# Fitting a minibinder to a polyhydroxyalkanoic acid system protein

The surface this binder covers is a hydrophobic groove, with β-strands for a floor, helices for walls and charged residues along the rim. It belongs to a polyhydroxyalkanoic acid system protein from Candidatus Accumulibacter, and the sequence may be one domain of it. The 93-residue minibinder lays its second helix in the groove, flanked by its first and third.

Target: MSDINIRRQHGKTRADARSSAEHMASELKEEFDLDYAWNGDVMRFKRPGLTGELSLDDSEVTLHIHLGFLLFALKPTIEREVHRFFDENFPT

Starting binder: SEEEEELLRAVEELLEELREVDKQIVRSPEGSVYGPFFALRYILAIIKIAEAVRAGRSPEEIEALKERIVRFHRRNVREYRERVREEERRRRA

A model of the two together, with the target as the first chain:
């Protein structure tokens, strides 16, 4: 069961969404050592402390994140902050 | 625990700086692909600070790491705003 589950409409074509996602993923890899790989329009990503996947279809982006055990004390803070961020900036 | 309290404090200080930068985020249509990557950046930033605290890094090292993360986040918010402006121009054209 993932700790964070977010679904939003992306407002782009599928091709544009895929291109934007790849650009942003590459910056995270460079700055934070995030490993990622695409299988079709599903991007699986990982680094110590975090794994998950991002999925794209024609209209929606879906994000599932699993937080590592060593982040257990931070889990409520992370979950609250992520949901606050989406509610404030990308409301449903 | 004492380590846990130090960790939560360091993380909250980081989050306060990121939230301040986020005030420059311009709203975009719901479901933008950019949102998940902002969330990931928050989480990755928190992980980096937590690793530094648990590794016993000095306060100066932790502050420098926070400054680097905030600069990276500020650049990303600026890029986001540029993309939203371009999308807005395309919709009006």
């Amino acid at each position: 069961m993932s700790d964070i589950n977010i679904r939003r409409q992306h407002g782009k074509t599928r091709a544009d969404a895929r291109s934007s996602a790849e650009h942003m993923a590459s910056e995270l890899k460079e700055e934070f050592d995030l490993d990622y790989a695409w299988n079709g329009d599903v991007m699986r990503f990982k680094r110590p402390g975090l794994t998950g996947e991002l999925s794209l279809d024609d209209s929606e982006v879906t994000l599932h994140i699993h937080l590592g055990f060593l982040l257990f004390a931070l889990k409520p803070t992370i979950e609250r902050e992520v949901h606050r961020f989406f509610d404030e900036n990308f409301p449903t | 625990s004492e380590e846990e309290e130090e960790l939560l404090r360091a993380v909250e200080e980081l989050l306060e700086e990121l939230r301040e930068v986020d005030k420059q985020i311009v709203r975009s249509p719901e479901g933008s692909v950019y949102g998940p990557f902002f969330a990931l950046r928050y989480i990755l930033a928190i992980i980096k600070i937590a690793e530094a605290v648990r590794a016993g890094r000095s306060p100066e090292e932790i502050e420098a790491l926070k400054e680097r993360i905030v600069r990276f986040h500020r650049r990303n918010v600026r890029e986001y705003r540029e993309r939203v402006r371009e999308e807005e121009r395309r919709r009006r054209a």

All structures and outcomes here are computed, and none is confirmed by experiment. Each variant makes replacements in the incumbent, the best binder design so far, and is compared with it. Replacements carry forward only when the variant comes out ahead.

## The groove and its rim

What does Arg19→Lys/Val33→Ile do, when Arg19 in helix 1 forms a salt bridge with target Glu81 and Val33 in helix 2 touches target Lys12? Predicted affinity holds about level. Lysine keeps the bridge, and isoleucine also reaches target His10, Ala17, Ser20 and Val61, so more contact need not mean a better design.

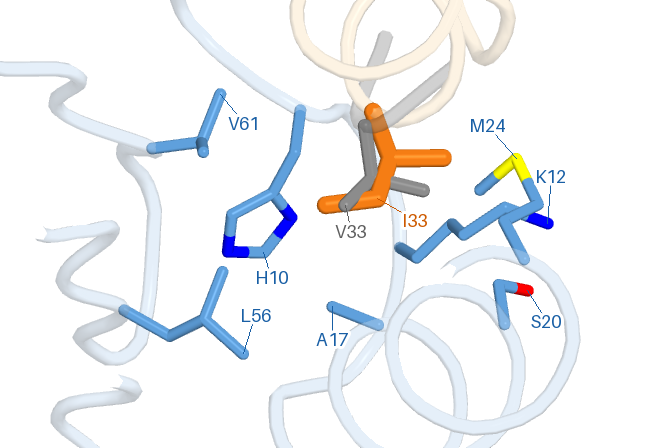
Val33→Ile near target His10, Lys12 and Val61, with the old side chain gray, the new one orange and target residues blue. Throughout, dashed lines are the polar contacts of just the one model drawn; only those that persist from model to model count as bonds in the text.

Binder Phe37 sits in a pocket of target Ala21, Met24, Ala25, Met43 and Leu54, while binder Phe38 meets target Phe85 and Phe90. How does Phe37→Leu/Phe38→Trp fare? It comes out behind in the prediction. Tryptophan adds target Met24, but leucine loses target Ala25 and Met43, so an underfilled pocket is a plausible cause.

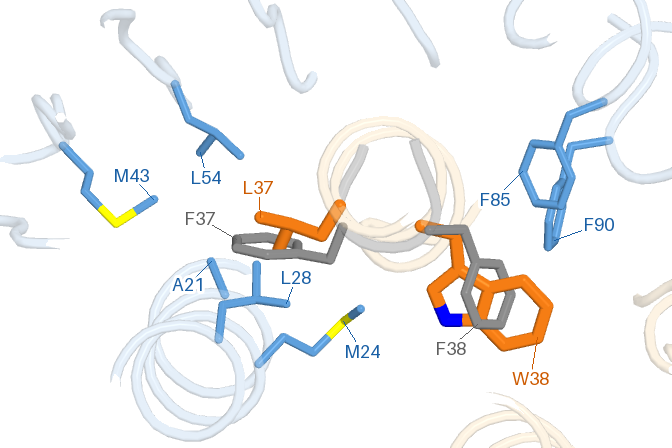
Phe37→Leu/Phe38→Trp among target Met24, Met43, Phe85 and Phe90.

What about Ile25→Leu/Glu79→Gln, which changes a loop residue resting on target Phe85 and Asn89 and a helix 3 acid near target Glu27? The prediction hardly moves. Leucine keeps both contacts, and glutamine removes a like-charge pairing that apparently costs little.

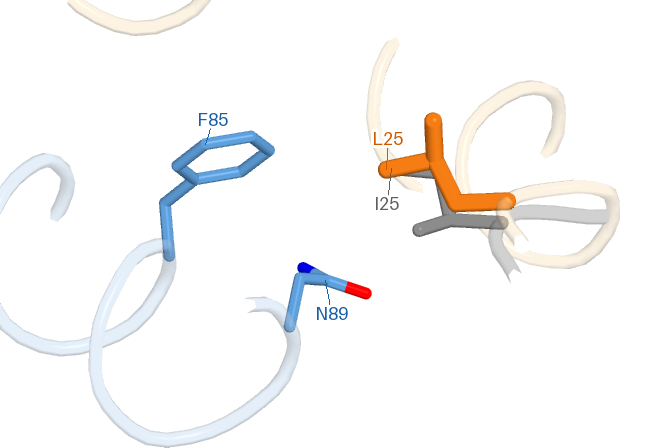
Ile25→Leu beside target Phe85 and Asn89.

Binder Ile43 lies in the groove against target Leu50, Ile65, Ile78 and Val82, and binder Arg68 in helix 3 pairs with target Glu31. What follows from Ile43→Phe/Arg68→Lys? Predicted affinity falls. The ring adds target Ile4, whereas lysine makes no lasting contact. Either crowding or the lost salt bridge could be responsible, though other binder arginines now pair with target Glu31.

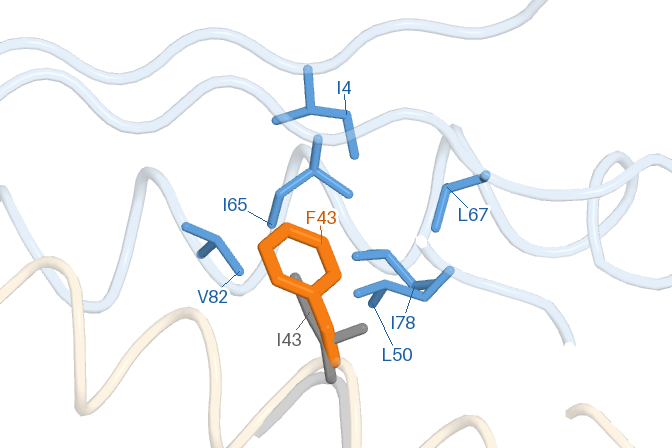
Ile43→Phe amid target Ile4, Leu50, Ile65 and Val82.

How does Phe37→Ala/Glu79→His compare, changing the pocket ring and the acid near target Glu27? This variant is expected to be a weaker binder. Alanine reaches only target Met24, and histidine just grazes target Glu27. The vacated pocket is the likelier explanation.

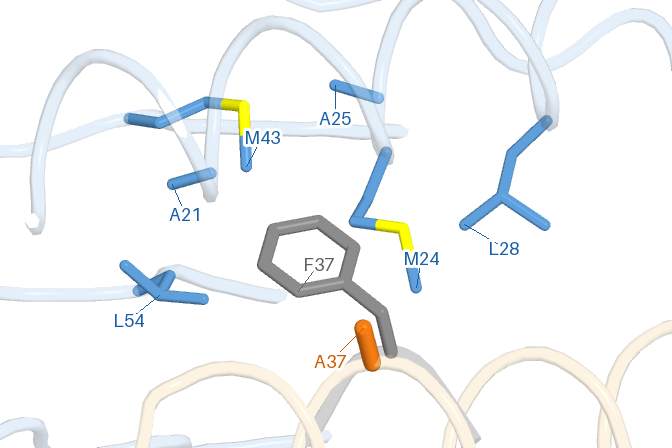
Phe37→Ala facing target Ala21, Met24, Met43 and Leu54.

Further along helix 2, Leu44 contacts target Leu28, Phe32, Leu34 and Arg47. What happens when it changes along with the pocket ring, in Phe37→Trp/Leu44→Thr? The result is a large predicted loss. Tryptophan retains the pocket contacts and adds target Leu28, but threonine holds only target Phe32. A small polar residue probably suits that greasy patch poorly, and the bigger ring may also strain the pocket.

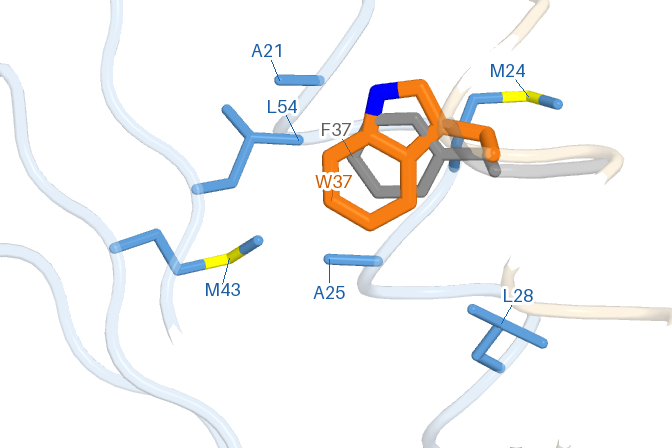
Phe37→Trp among target Met24, Leu28, Met43 and Leu54.

Also on helix 2, Leu40 touches target Leu28, Phe45, Leu50 and Ile65, Ile46 touches target Ile78, and Arg54 hydrogen-bonds to the backbone of target Leu70. Where does Phe37→Val/Leu40→Phe/Ile46→Asp/Arg54→Leu land? It comes out far behind in the prediction. The new ring at 40 adds target Leu34 and Leu63, but valine keeps only target Met24, aspartate puts a charge against target Ile78, and the hydrogen bond disappears. Several of these changes may contribute.

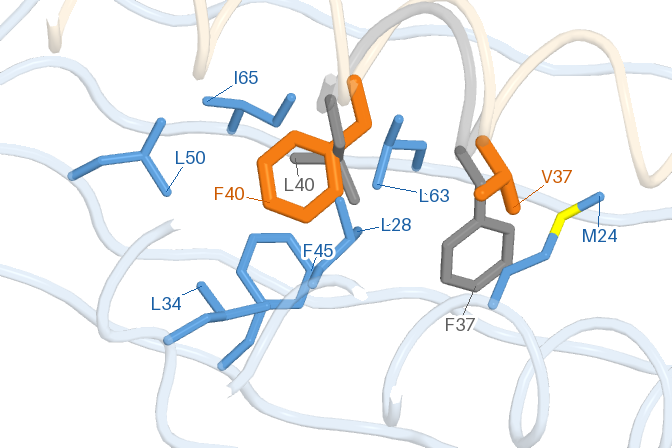
Leu40→Phe/Phe37→Val near target Met24, Leu28, Phe45 and Leu63.

## The edges of the interface

Binder Leu8 in helix 1 only brushes target Ala73, Leu74 and Thr77, and binder Ala45 scarcely reaches target Phe32. Does Leu8→Tyr/Ala45→Ile make a difference? There is no clear predicted gain or loss. Tyrosine hydrogen-bonds to the backbone of target Ala73 and isoleucine settles against target Phe32, but contacts lost elsewhere may offset these.

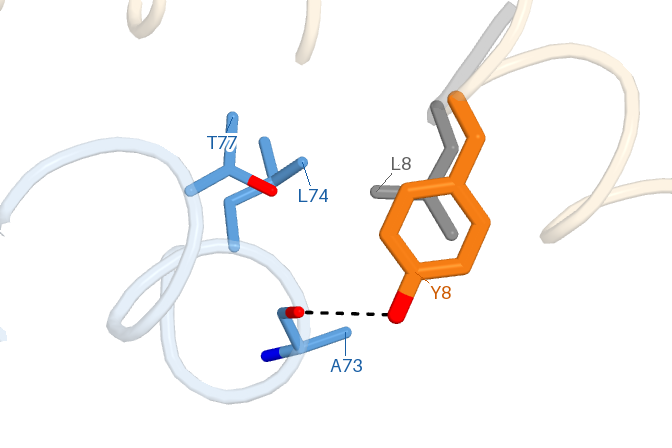
Leu8→Tyr beside target Ala73, Leu74 and Thr77.

What comes of Val11→Ile/Arg83→Met, where the helix 1 valine touches target Leu74 and the helix 3 arginine hydrogen-bonds to target His23? The variant is expected to bind about as well as the incumbent. Isoleucine keeps its contact and methionine makes none, suggesting that this hydrogen bond is dispensable.

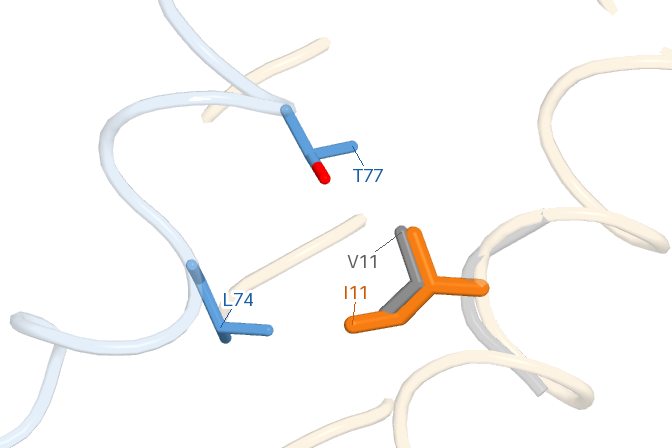
Val11→Ile next to target Leu74 and Thr77.

Binder Arg54 holds the backbone of target Leu70, and binder Glu87 in helix 3 forms a salt bridge with target Lys12. How does Arg54→Trp/Glu87→Trp turn out? Predicted affinity is little changed. Both polar links go, and only the tryptophan at 54 finds a partner, target Leu71. These outlying links seem to contribute little.

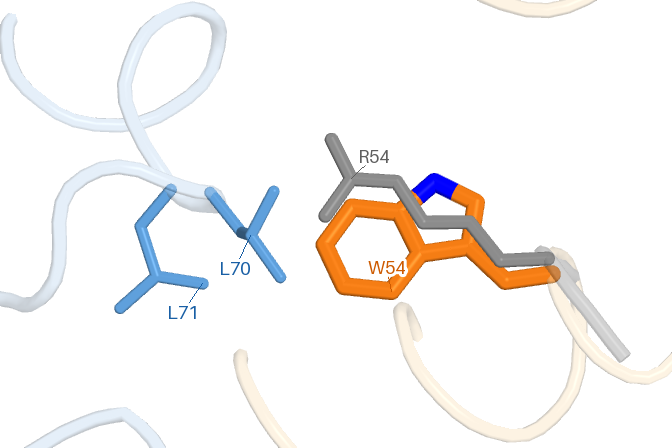
Arg54→Trp by target Leu70 and Leu71.

## The strand floor and neighboring walls

Binder Glu30, in the loop before helix 2, skims target His10 and Gly11, while binder Pro36 sits on target Leu54, Val61, Leu63 and Phe86. What does Glu30→Thr/Pro36→Leu bring? Predicted affinity rises, and this variant becomes the incumbent. Threonine meets target Lys12, and leucine trades target Leu54 for Ile6. Leucine may fit the hydrophobic floor better, but neither replacement is tested alone.

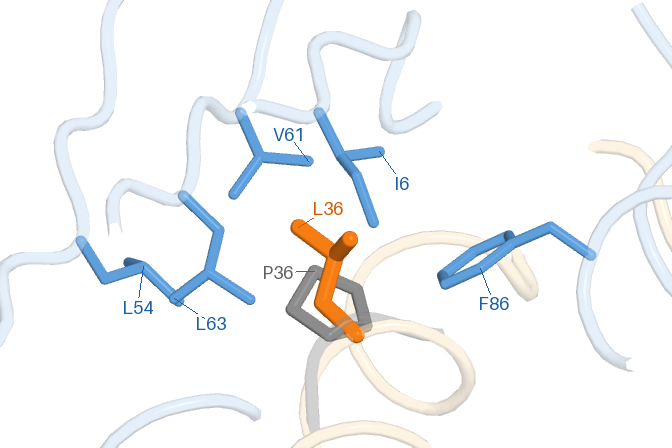
Pro36→Leu among target Ile6, Val61, Leu63 and Phe86.

On this new background, what does Phe37→Met/Glu79→Tyr do to the pocket around target Met24 and the rim near target Glu27? The prediction is roughly a tie. Methionine touches target Met24, Ala25 and Leu54, and tyrosine lies against target His23 and Met24. A long, flexible side chain may stand in for the ring, or tyrosine may compensate for a poorer fit.

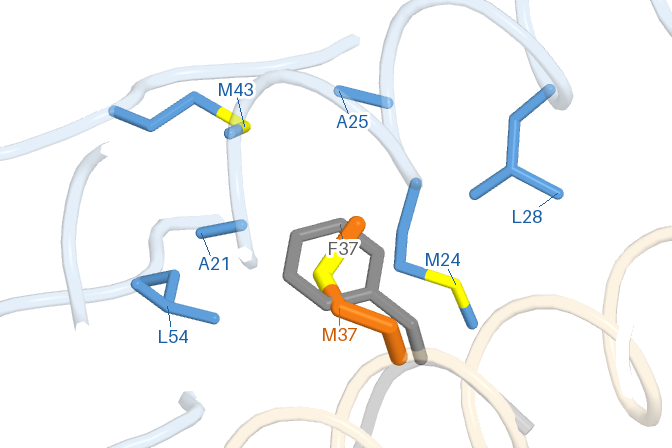
Phe37→Met facing target Met24, Ala25 and Leu54.

Binder Arg19 still pairs with target Glu81, and binder Ala39 touches target Phe86 in the groove. Does Arg19→Trp/Ala39→Val shift the balance? Predicted affinity stays about the same. Valine adds target Ile6, Leu63, Val82 and Phe85, while tryptophan loses hold of the target. The effects may cancel, or both may be small.

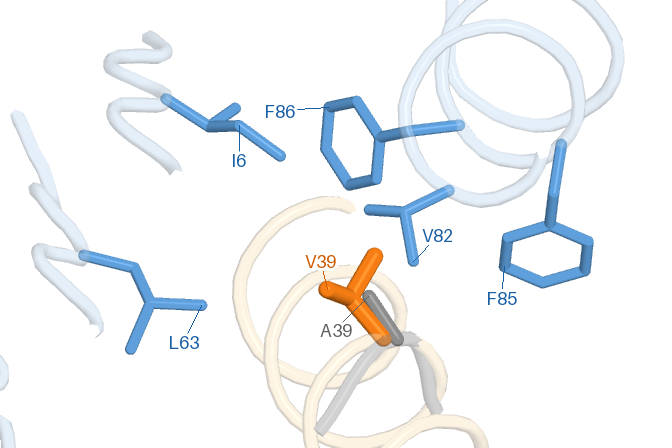
Ala39→Val amid target Ile6, Leu63, Val82 and Phe86.

In the binder, Glu2 has no stable target contact, Asp22 rests on target Phe85, Arg41 lies against target Leu28 and Phe32, and Asn76 hydrogen-bonds to target Glu27. What is the effect of Glu2→Ala/Asp22→Asn/Arg41→Ala/Asn76→Gln, spread over all three helices? It yields a predicted gain and becomes the incumbent. Asparagine stays on target Phe85, glutamine adds packing to its hydrogen bond, and alanine at 41 largely withdraws from the target. Removing charges beside hydrophobic residues may help, but the contacts single out no cause.

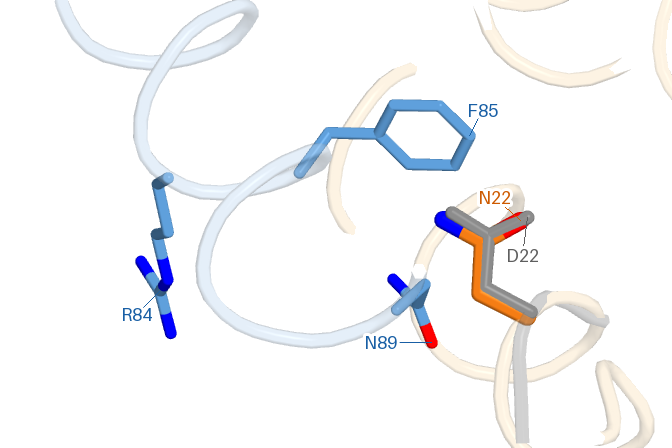
Asp22→Asn near target Arg84, Phe85 and Asn89.

Binder Leu8 now touches target Leu74, binder Asn22 meets target Phe85, and binder Leu36 and Ile43 line the groove. How does Leu8→Arg/Asn22→Asp/Leu36→Pro/Ile43→Val compare? It comes out about even in the prediction, so the incumbent stays. Arginine makes only glancing contact, aspartate keeps target Phe85, proline swaps target Ile6 for Leu54, and valine retains only target Leu50. The contacts do not explain the tie, which cautions against crediting the earlier gains to binder Leu36 or Asn22 alone.

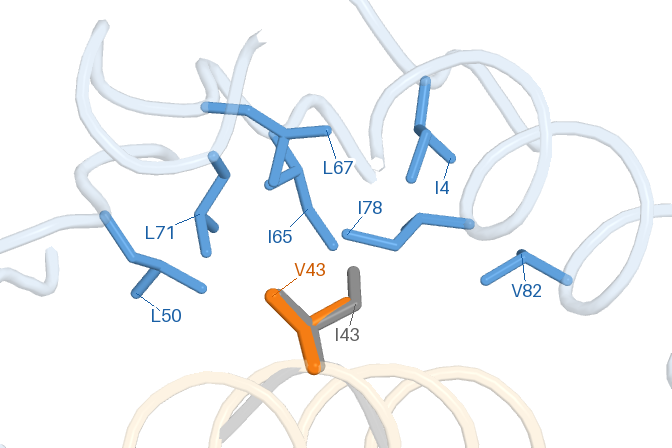
Ile43→Val among target Leu50, Ile65, Ile78 and Val82.

What happens with Leu36→Arg/Arg75→Lys, when the leucine contacts target Ile6, Val61, Leu63 and Phe86 and the helix 3 arginine pairs with target Glu27? The variant is expected to be a weaker binder. Lysine preserves the salt bridge. The new arginine hydrogen-bonds to the backbone of target Ile6 but brings positive charge to a hydrophobic site near target Arg8, which probably outweighs that bond.

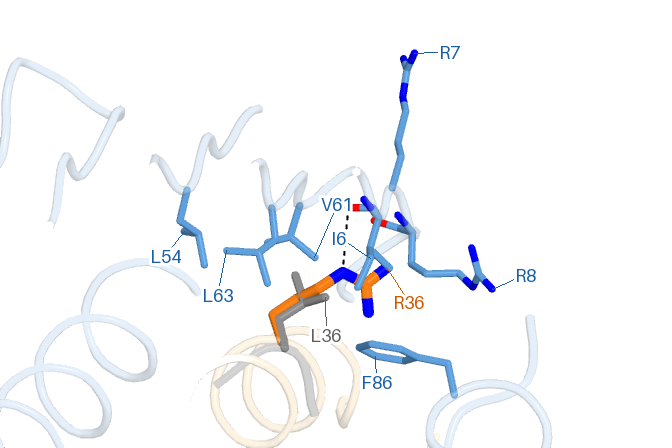
Leu36→Arg beside target Ile6, Arg8, Val61 and Phe86.

## The interface as a whole

The best design overall carries Glu2→Ala/Asp22→Asn/Glu30→Thr/Pro36→Leu/Arg41→Ala/Asn76→Gln. It is expected to be a stronger binder than the starting design, and its interface is modelled with confidence.

Final binder: SAEEEELLRAVEELLEELREVNKQIVRSPTGSVYGLFFALAYILAIIKIAEAVRAGRSPEEIEALKERIVRFHRRQVREYRERVREEERRRRA

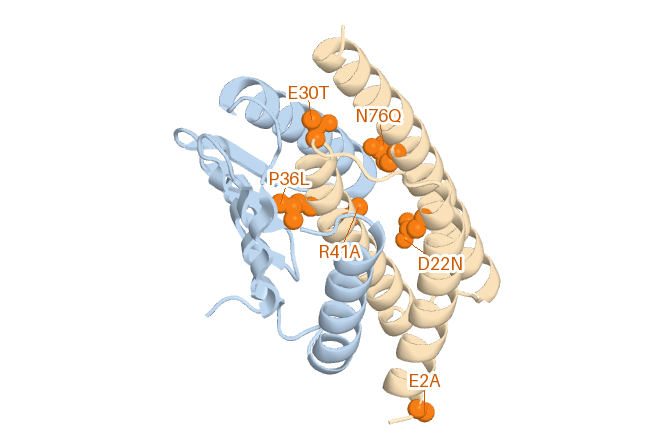
The final complex, with the target pale blue, the binder pale orange and side chains that differ from the start as orange spheres.

The predictions favor a binder whose second helix fills the groove with well-sized hydrophobic side chains at positions 36, 37, 40, 43 and 44. They accept leucine or proline at 36, phenylalanine or possibly methionine at 37, and isoleucine or valine at 43, with leucine retained at 40 and 44 and isoleucine at nearby 46. The rim is more forgiving, and several of its polar links can go without a predicted loss.

Because the replacements come in groups, the warnings are inferences. The predictions favor avoiding alanine, valine, leucine or tryptophan at binder position 37, an aromatic ring at 43, a small polar residue at 44, and charge against the groove at 36 or 46.